Minibinder mutations against SpoVG

The target was the bacterial putative septation protein SpoVG. Its binding site ran across several strands, their connecting loops and part of a helix, and mixed hydrophobic side chains with acidic and basic ones. All structures and binding outcomes here were computed, with no affinity measurements behind them.

Target sequence: MQITDVRIKLLNIDNRLKAIASVTFDDEIVIHDIKVIEGEEGLFLAMPSRKVGNDRYRDIAHPISSPAREKIETAVINKYNEEFEKQSSVETEPVTEENMETAENENE

Starting binder, 69 residues in three helices: SIPEFIRYIVKYFLYRRLGFRFSDELQDEMVRRAVEAVEREGLEDADEVFDFVWRFLRRTLRDYLRRNQ

Folding the sequences together gives this model.
């Protein structure tokens, strides 16, 4: 089983749910709605689930081995970090004050 | 929401502690207890909820498994 594509939708909400991911396996099957969640020990994933009763939920797709879970987590979390860094870098540029040594030394 | 966040914490905790050897009934019960405990404490902050639920499950899962063998 190889992961052949990962797509991240960053969420601009002030909570622990950081993103929604879609993962494509062997260029043949995609799993949508994988949630990227910030925990105390770092990011973790919640697999897509559906409500099956009063306050009962069941995953509709999930790994069934530790190596598979780790592969999915690594791929998704790496892609999340990559996308997050791109968003953060574009949002703010460092102020560069070249040649300020010869100009006025003012602060706003 | 807070109950939804608690569900994610419980699933992750159970995976970390038990791998894929936990039943749906165990999952449902741990979620129920964690939600009730958070409500009893009046916690609304996500950071506080995560830390509280994690510590709560450490004790509660151990006790539950002892009684239900």

Each mutant was made from the best design at the time, called the parent.

Glu4→Asn, in the binder's first helix, was predicted to bind more tightly than the starting design and became the parent. The glutamate had only grazed target Lys35, and the asparagine made similarly faint contact with target Tyr57. Nearby, binder Arg7 gained a hydrogen bond to target Ser49, so the benefit may have been indirect.

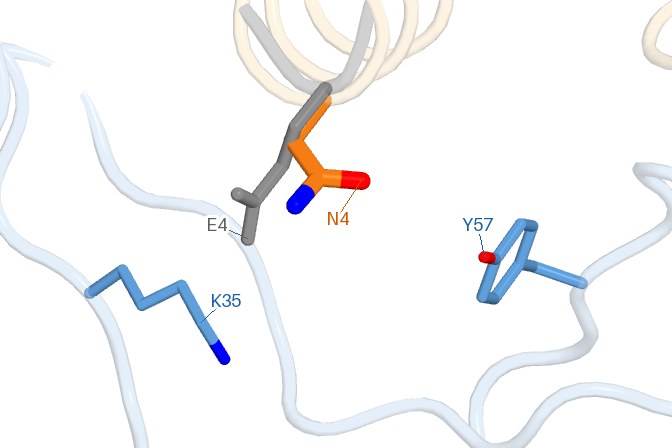
Glu4→Asn with target Lys35 and Tyr57, showing the old side chain in gray, the new one in orange and target residues in blue. Here and below, any dashes link polar atoms that lie close in one sampled model; the description keeps to bonds found in a majority of the models.

Tyr8→Ile, one turn along that helix, weakened predicted binding and was dropped. The tyrosine had rested against Lys35, Ile37 and Ala46 on the target's strands, whereas the mutant could not be placed reliably on the target. A shorter, branched side chain probably could not cover the surface that the aromatic ring had spanned.

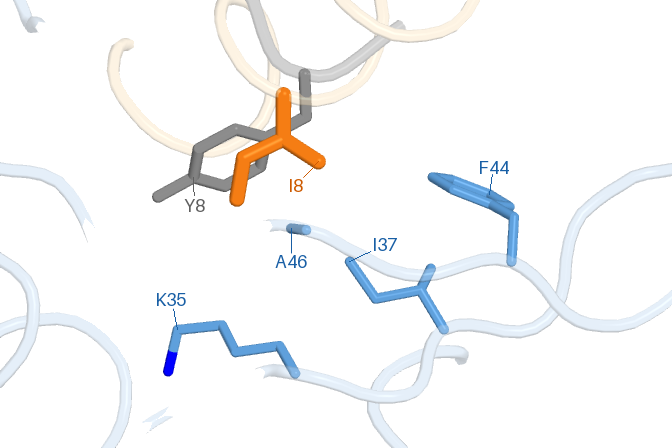
Tyr8→Ile with target Lys35, Ile37, Phe44 and Ala46.

With Val35→Leu in the second helix, the binder was predicted to bind more tightly, and the mutation was kept. Valine had made no consistent contact with the target, while leucine lay against target Asp55. Its extra carbon apparently gave it enough reach to meet this loop.

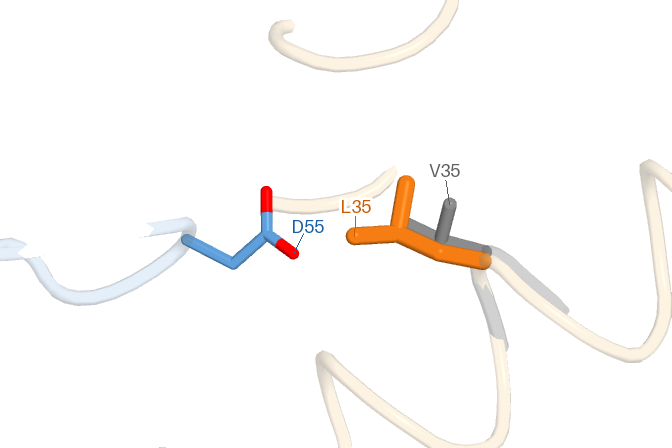
Val35→Leu beside target Asp55.

Ala46→Ser, in the third helix, also tightened predicted binding and was carried forward. Alanine had just brushed target Arg16, but serine settled against that residue and formed a hydrogen bond with it. The hydroxyl likely suited this polar loop because it offered a bonding partner while adding little bulk.

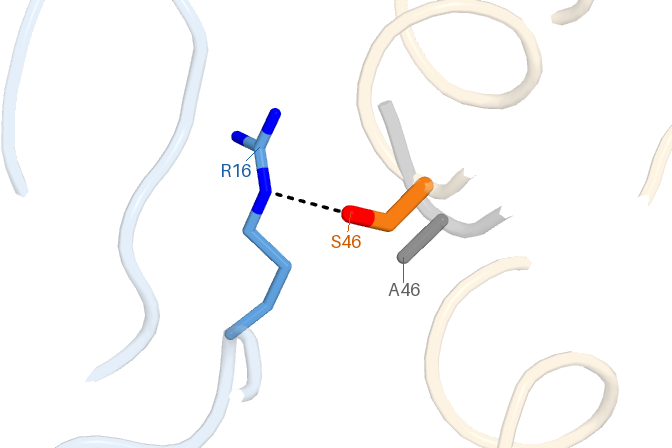
Ala46→Ser beside target Arg16.

The double mutant Arg7→Tyr/Gln27→Leu, altered in the first and second helices, was predicted to bind more tightly than the parent and replaced it. Arg7 had leaned on target Tyr57. The new tyrosine lay against target Ser49, Tyr57 and Arg58 and hydrogen-bonded to both the backbone and side chain of target Asp59. Position 27 only skimmed target Tyr57 and Arg58, before and after.

Elsewhere, binder Lys11 gained packing against target Asp59, as did binder Phe50 against target Arg16, while binder Tyr8 lost its packing against target Phe44. The hydrogen bond from binder Ser46 moved to the backbone of target Arg16. The contacts suggested Tyr7 as the larger contributor, but neither mutation was tested alone, so the gain belonged to the pair.

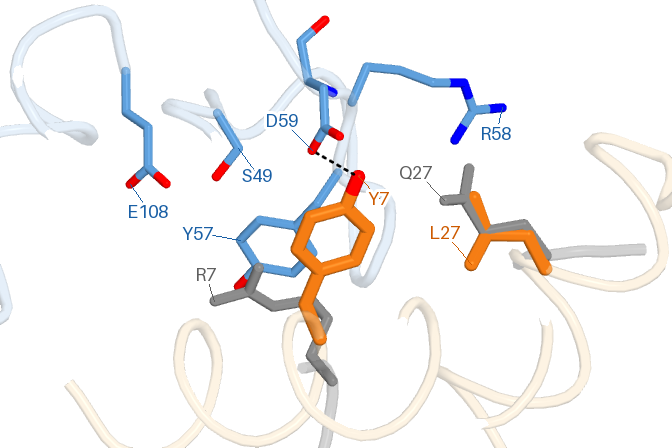
Arg7→Tyr/Gln27→Leu with target Ser49, Tyr57, Arg58, Asp59 and Glu108.

Tyr12→Glu, in the first helix, gave tighter predicted binding and was adopted. Glutamate preserved the tyrosine's contact with target Phe44 and added a salt bridge to target Arg69. This spot appeared to suit a side chain whose carbon stem could meet the ring while its charged tip reached the arginine. Binder Asn4 also closed in on target Tyr57, and binder Arg58 formed a salt bridge with target Glu40.

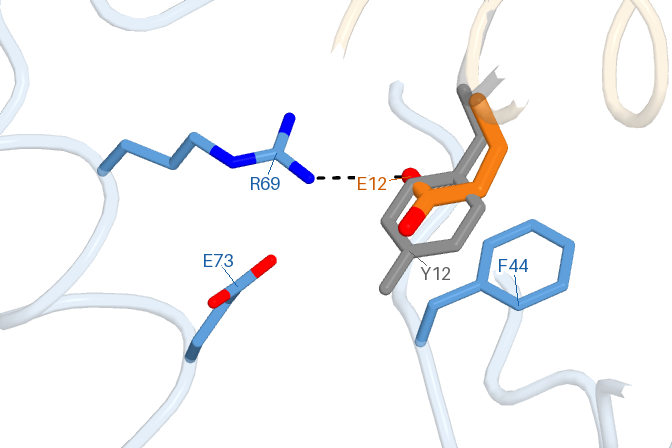
Tyr12→Glu with target Phe44, Arg69 and Glu73.

Asp51→Tyr, in the third helix, left predicted binding about the same, and the parent was retained. The aspartate's salt bridge to target Arg16 gave way to a glancing contact between the tyrosine and target Glu40. The bridge may have been dispensable because binder Asp47 was also positioned to pair with that arginine.

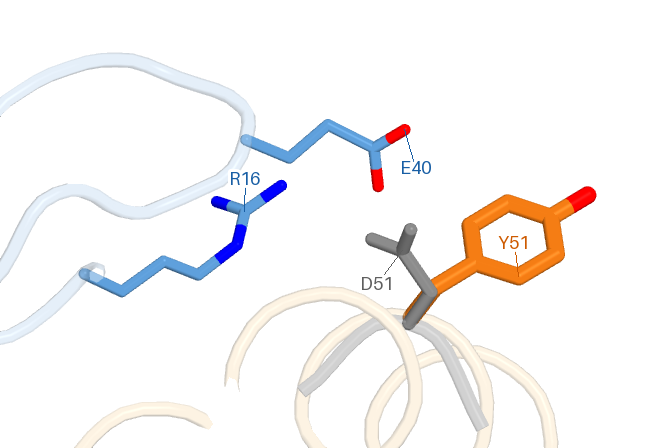
Asp51→Tyr with target Arg16 and Glu40.

The Ser1→Asp mutant, changed at the binder's N-terminus, was predicted to bind more weakly and was set aside. Neither residue had a lasting contact with the target, so the contacts did not explain the loss.

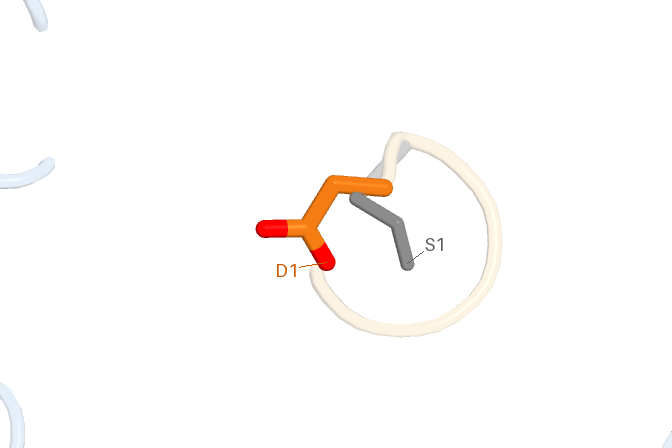
Ser1→Asp, with no target residue near enough to be drawn.

Arg17→Met, in the first helix, made little difference to predicted binding and was not kept. Neither side chain engaged the target steadily. Target Glu40 lost its hydrogen bond from binder Trp54 and its salt bridge with binder Arg58, and ended up near the like charge of binder Asp51. Those shifts looked unfavorable, so the unchanged outcome suggested that the polar contacts around this glutamate counted for little.

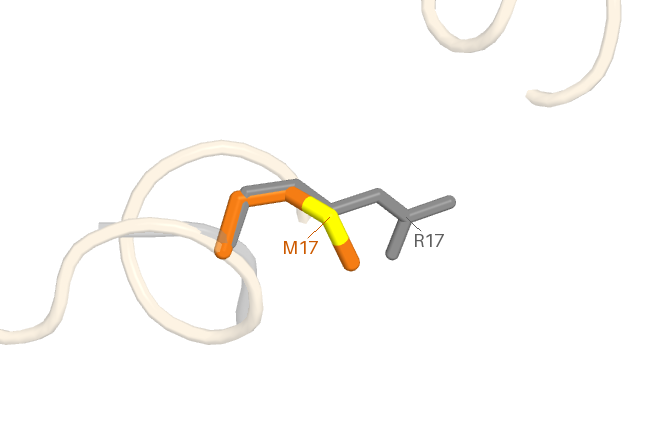
Arg17→Met, with no target residue within drawing range.

For Asp28→Trp, in the second helix, the prediction was weaker binding, and the parent stood. Aspartate had lain against target Arg56 and formed a salt bridge with target Arg58. Tryptophan kept the first contact and hydrogen-bonded to the backbone of target Tyr57, but could not replace the charge pair. Binder Tyr7 also lost its packing with target Ser49 and Arg58, and binder Asp24 its packing with target Arg58. Both the missing charge and the added bulk may have unsettled this basic patch.

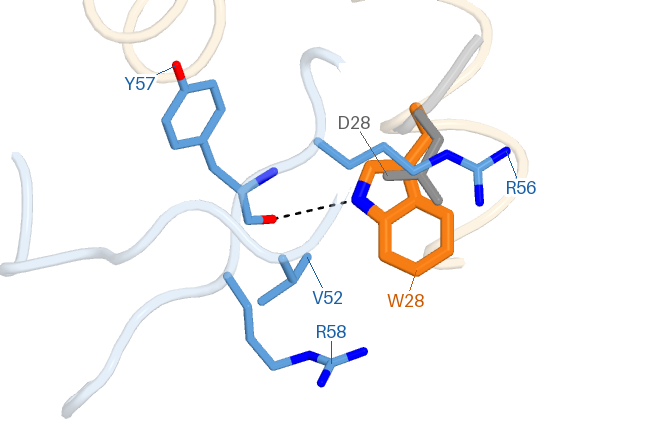
Asp28→Trp with target Val52, Arg56, Tyr57 and Arg58.

Arg32→Pro, a turn further along, was predicted to bind about as tightly as the parent and was not taken up. Arginine had scarcely reached target Asp55, whereas proline sat against it. Binder Asp28 gained a salt bridge to target Arg56, while binder Asn4 lost its packing with target Tyr57. Proline usually strains a helix, so gains and costs may have cancelled.

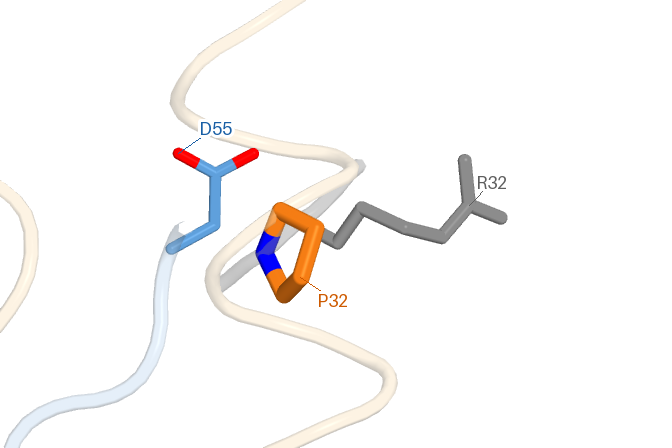
Arg32→Pro beside target Asp55.

At the neighboring position, Val31→Lys led to weaker predicted binding and was discarded. Valine had made only light contact with target Asp55 and Tyr57. Lysine hydrogen-bonded to the backbone of the former and packed against the latter, which also gained a contact from binder Pro3. These added contacts did not account for the result, although placing a positive charge near the target's arginines could have carried a cost.

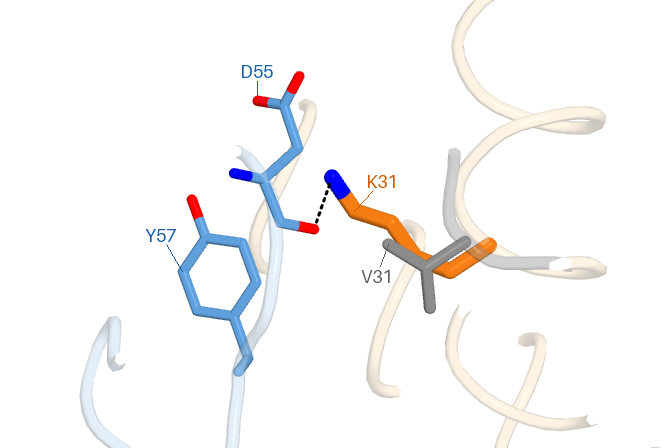
Val31→Lys with target Asp55 and Tyr57.

Phe20→Leu, in the loop between the first two helices, left predicted binding essentially unchanged, so phenylalanine stayed. Its ring had spread over target Pro63, Ile64, Ser65, Ser66 and Arg69, of which leucine retained only Ser65. Target Glu40 again lost its hydrogen bond from binder Trp54 and came close to the like-charged binder Asp51. The ring's broad footprint seemed to contribute less than its size implied.

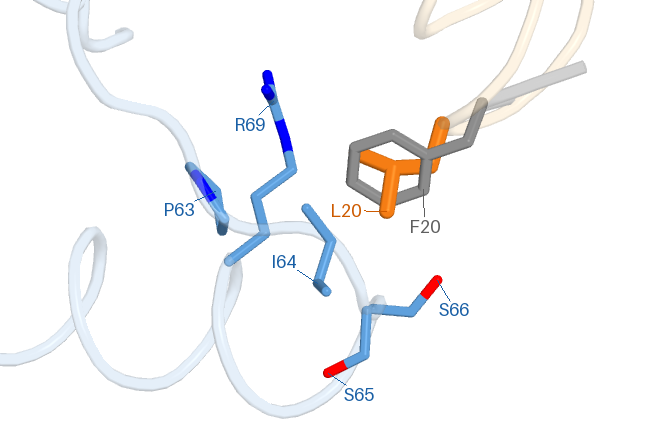
Phe20→Leu with target Pro63, Ile64, Ser65, Ser66 and Arg69.

The first-helix mutant Tyr15→Leu roughly matched the parent in predicted binding and was not carried forward. Leucine lay against target Arg69 as tyrosine had, though the salt bridge between binder Arg58 and target Glu40 disappeared. Nonpolar contact appeared sufficient here, without a ring or hydroxyl.

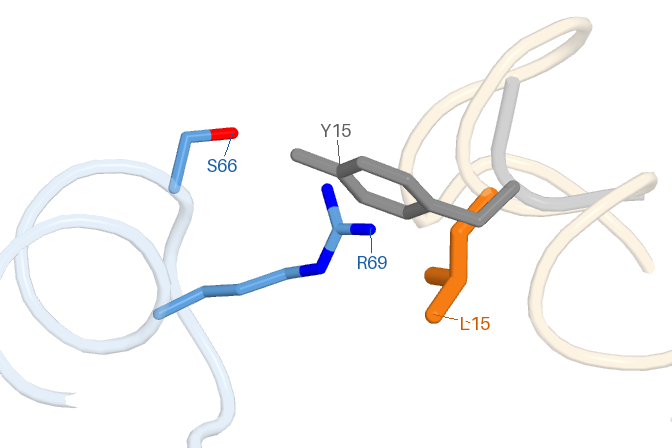
Tyr15→Leu with target Ser66 and Arg69.

Phe5→Ile, early in the first helix, was predicted to bind more weakly and was dropped. Phenylalanine had rested on target Arg16 and Ile37, while isoleucine instead met Asn107 in the target's C-terminal tail. Binder Pro3 and Asn4 gained contacts with target Asp55 and Glu108, respectively, and binder Arg16 hydrogen-bonded to the backbone of target Glu41. However, packing was lost between binder Tyr7 and target Ser49 and between binder Asp28 and target Arg56, along with a hydrogen bond from binder Ser46 to target Asn15. Changes across all three helices suggested that the ring helped seat the whole binder.

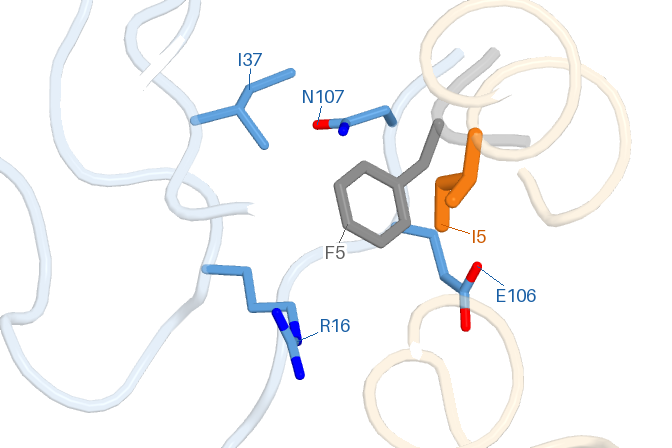
Phe5→Ile with target Arg16, Ile37, Glu106 and Asn107.

With Phe20→Met in the binder's loop, predicted binding stayed about level, and the parent was kept. Methionine held on to target Ile64, Ser65 and Ser66 but gave up Pro63 and Arg69. Binder Arg16 gained packing against target Glu41, while target Arg16 lost its packing with binder Phe5 and its backbone hydrogen bond with binder Ser46. As with leucine, another sizeable hydrophobic residue seemed adequate at this position.

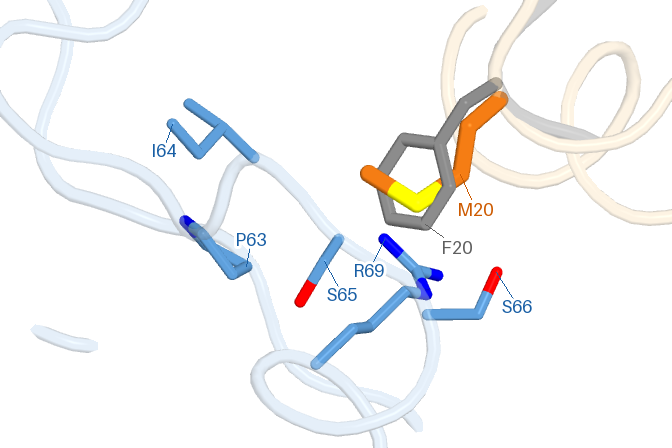
Phe20→Met, with the old binder overlaid on the new pose, beside target Pro63, Ile64, Ser65, Ser66 and Arg69.

Tyr15→Asp, in the first helix, was predicted to bind more weakly and was not adopted. Tyrosine had packed against target Arg69, but aspartate hardly reached it and formed no salt bridge despite its opposite charge. Binder Asn4 and Lys11 lost their packing with target Tyr57 and Asp59, respectively, and binder Ser46 lost its hydrogen bond to target Asn15. Since leucine had been tolerated, this position probably needed nonpolar bulk that aspartate lacked.

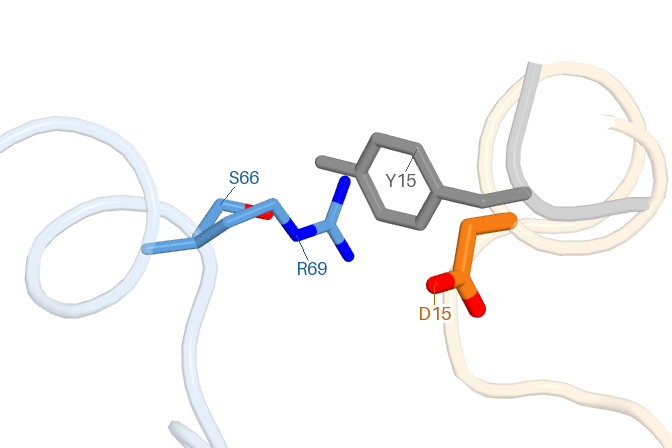
Tyr15→Asp with target Ser66 and Arg69.

The best design overall was Glu4→Asn/Arg7→Tyr/Tyr12→Glu/Gln27→Leu/Val35→Leu/Ala46→Ser. It was predicted to bind far more tightly than the starting design, and its interface was modelled with confidence.

Final sequence: SIPNFIYYIVKEFLYRRLGFRFSDELLDEMVRRALEAVEREGLEDSDEVFDFVWRFLRRTLRDYLRRNQ

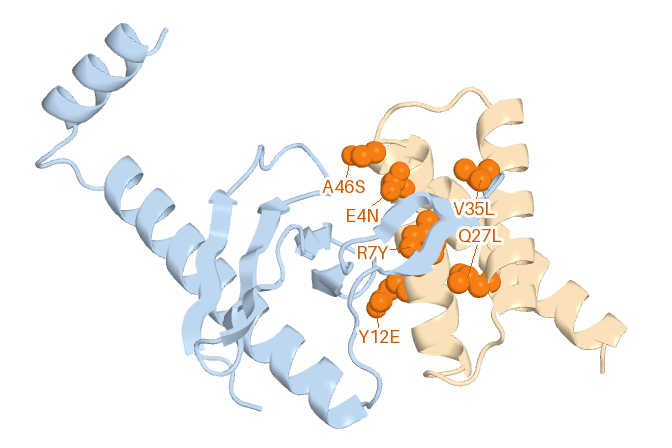
The whole final complex, with the target in pale blue, the binder in pale orange and side chains that differ from the start as orange spheres.

Taken together, the predictions favored a first helix that laid aromatic side chains across the target's strands. Binder Phe5 covered target Arg16 and Ile37, and binder Tyr8 covered target Lys35, Ile37 and Ala46 while hydrogen-bonding to Lys35 and Ser49. Binder Tyr7, introduced together with Leu27, extended this face to target Tyr57, Arg58 and Asp59. Around it, the favored design had well-placed charges and polar groups: binder Lys11 at target Asp59, binder Glu12 at target Arg69, binder Asp24 and Asp28 at target Arg58, and binder Ser46 at target Asn15 and Arg16. Asparagine was preferred over glutamate at binder position 4, and leucine over valine at 35.

Binder position 15 accepted tyrosine or leucine, and position 20 accepted phenylalanine, leucine or methionine, while the replacements tried at 17, 32 and 51 were neutral. The changes to avoid, according to the predictions, were isoleucine in place of the rings at 5 and 8, aspartate at 1 or 15, a bulky tryptophan in place of the acid at 28, and lysine at 31.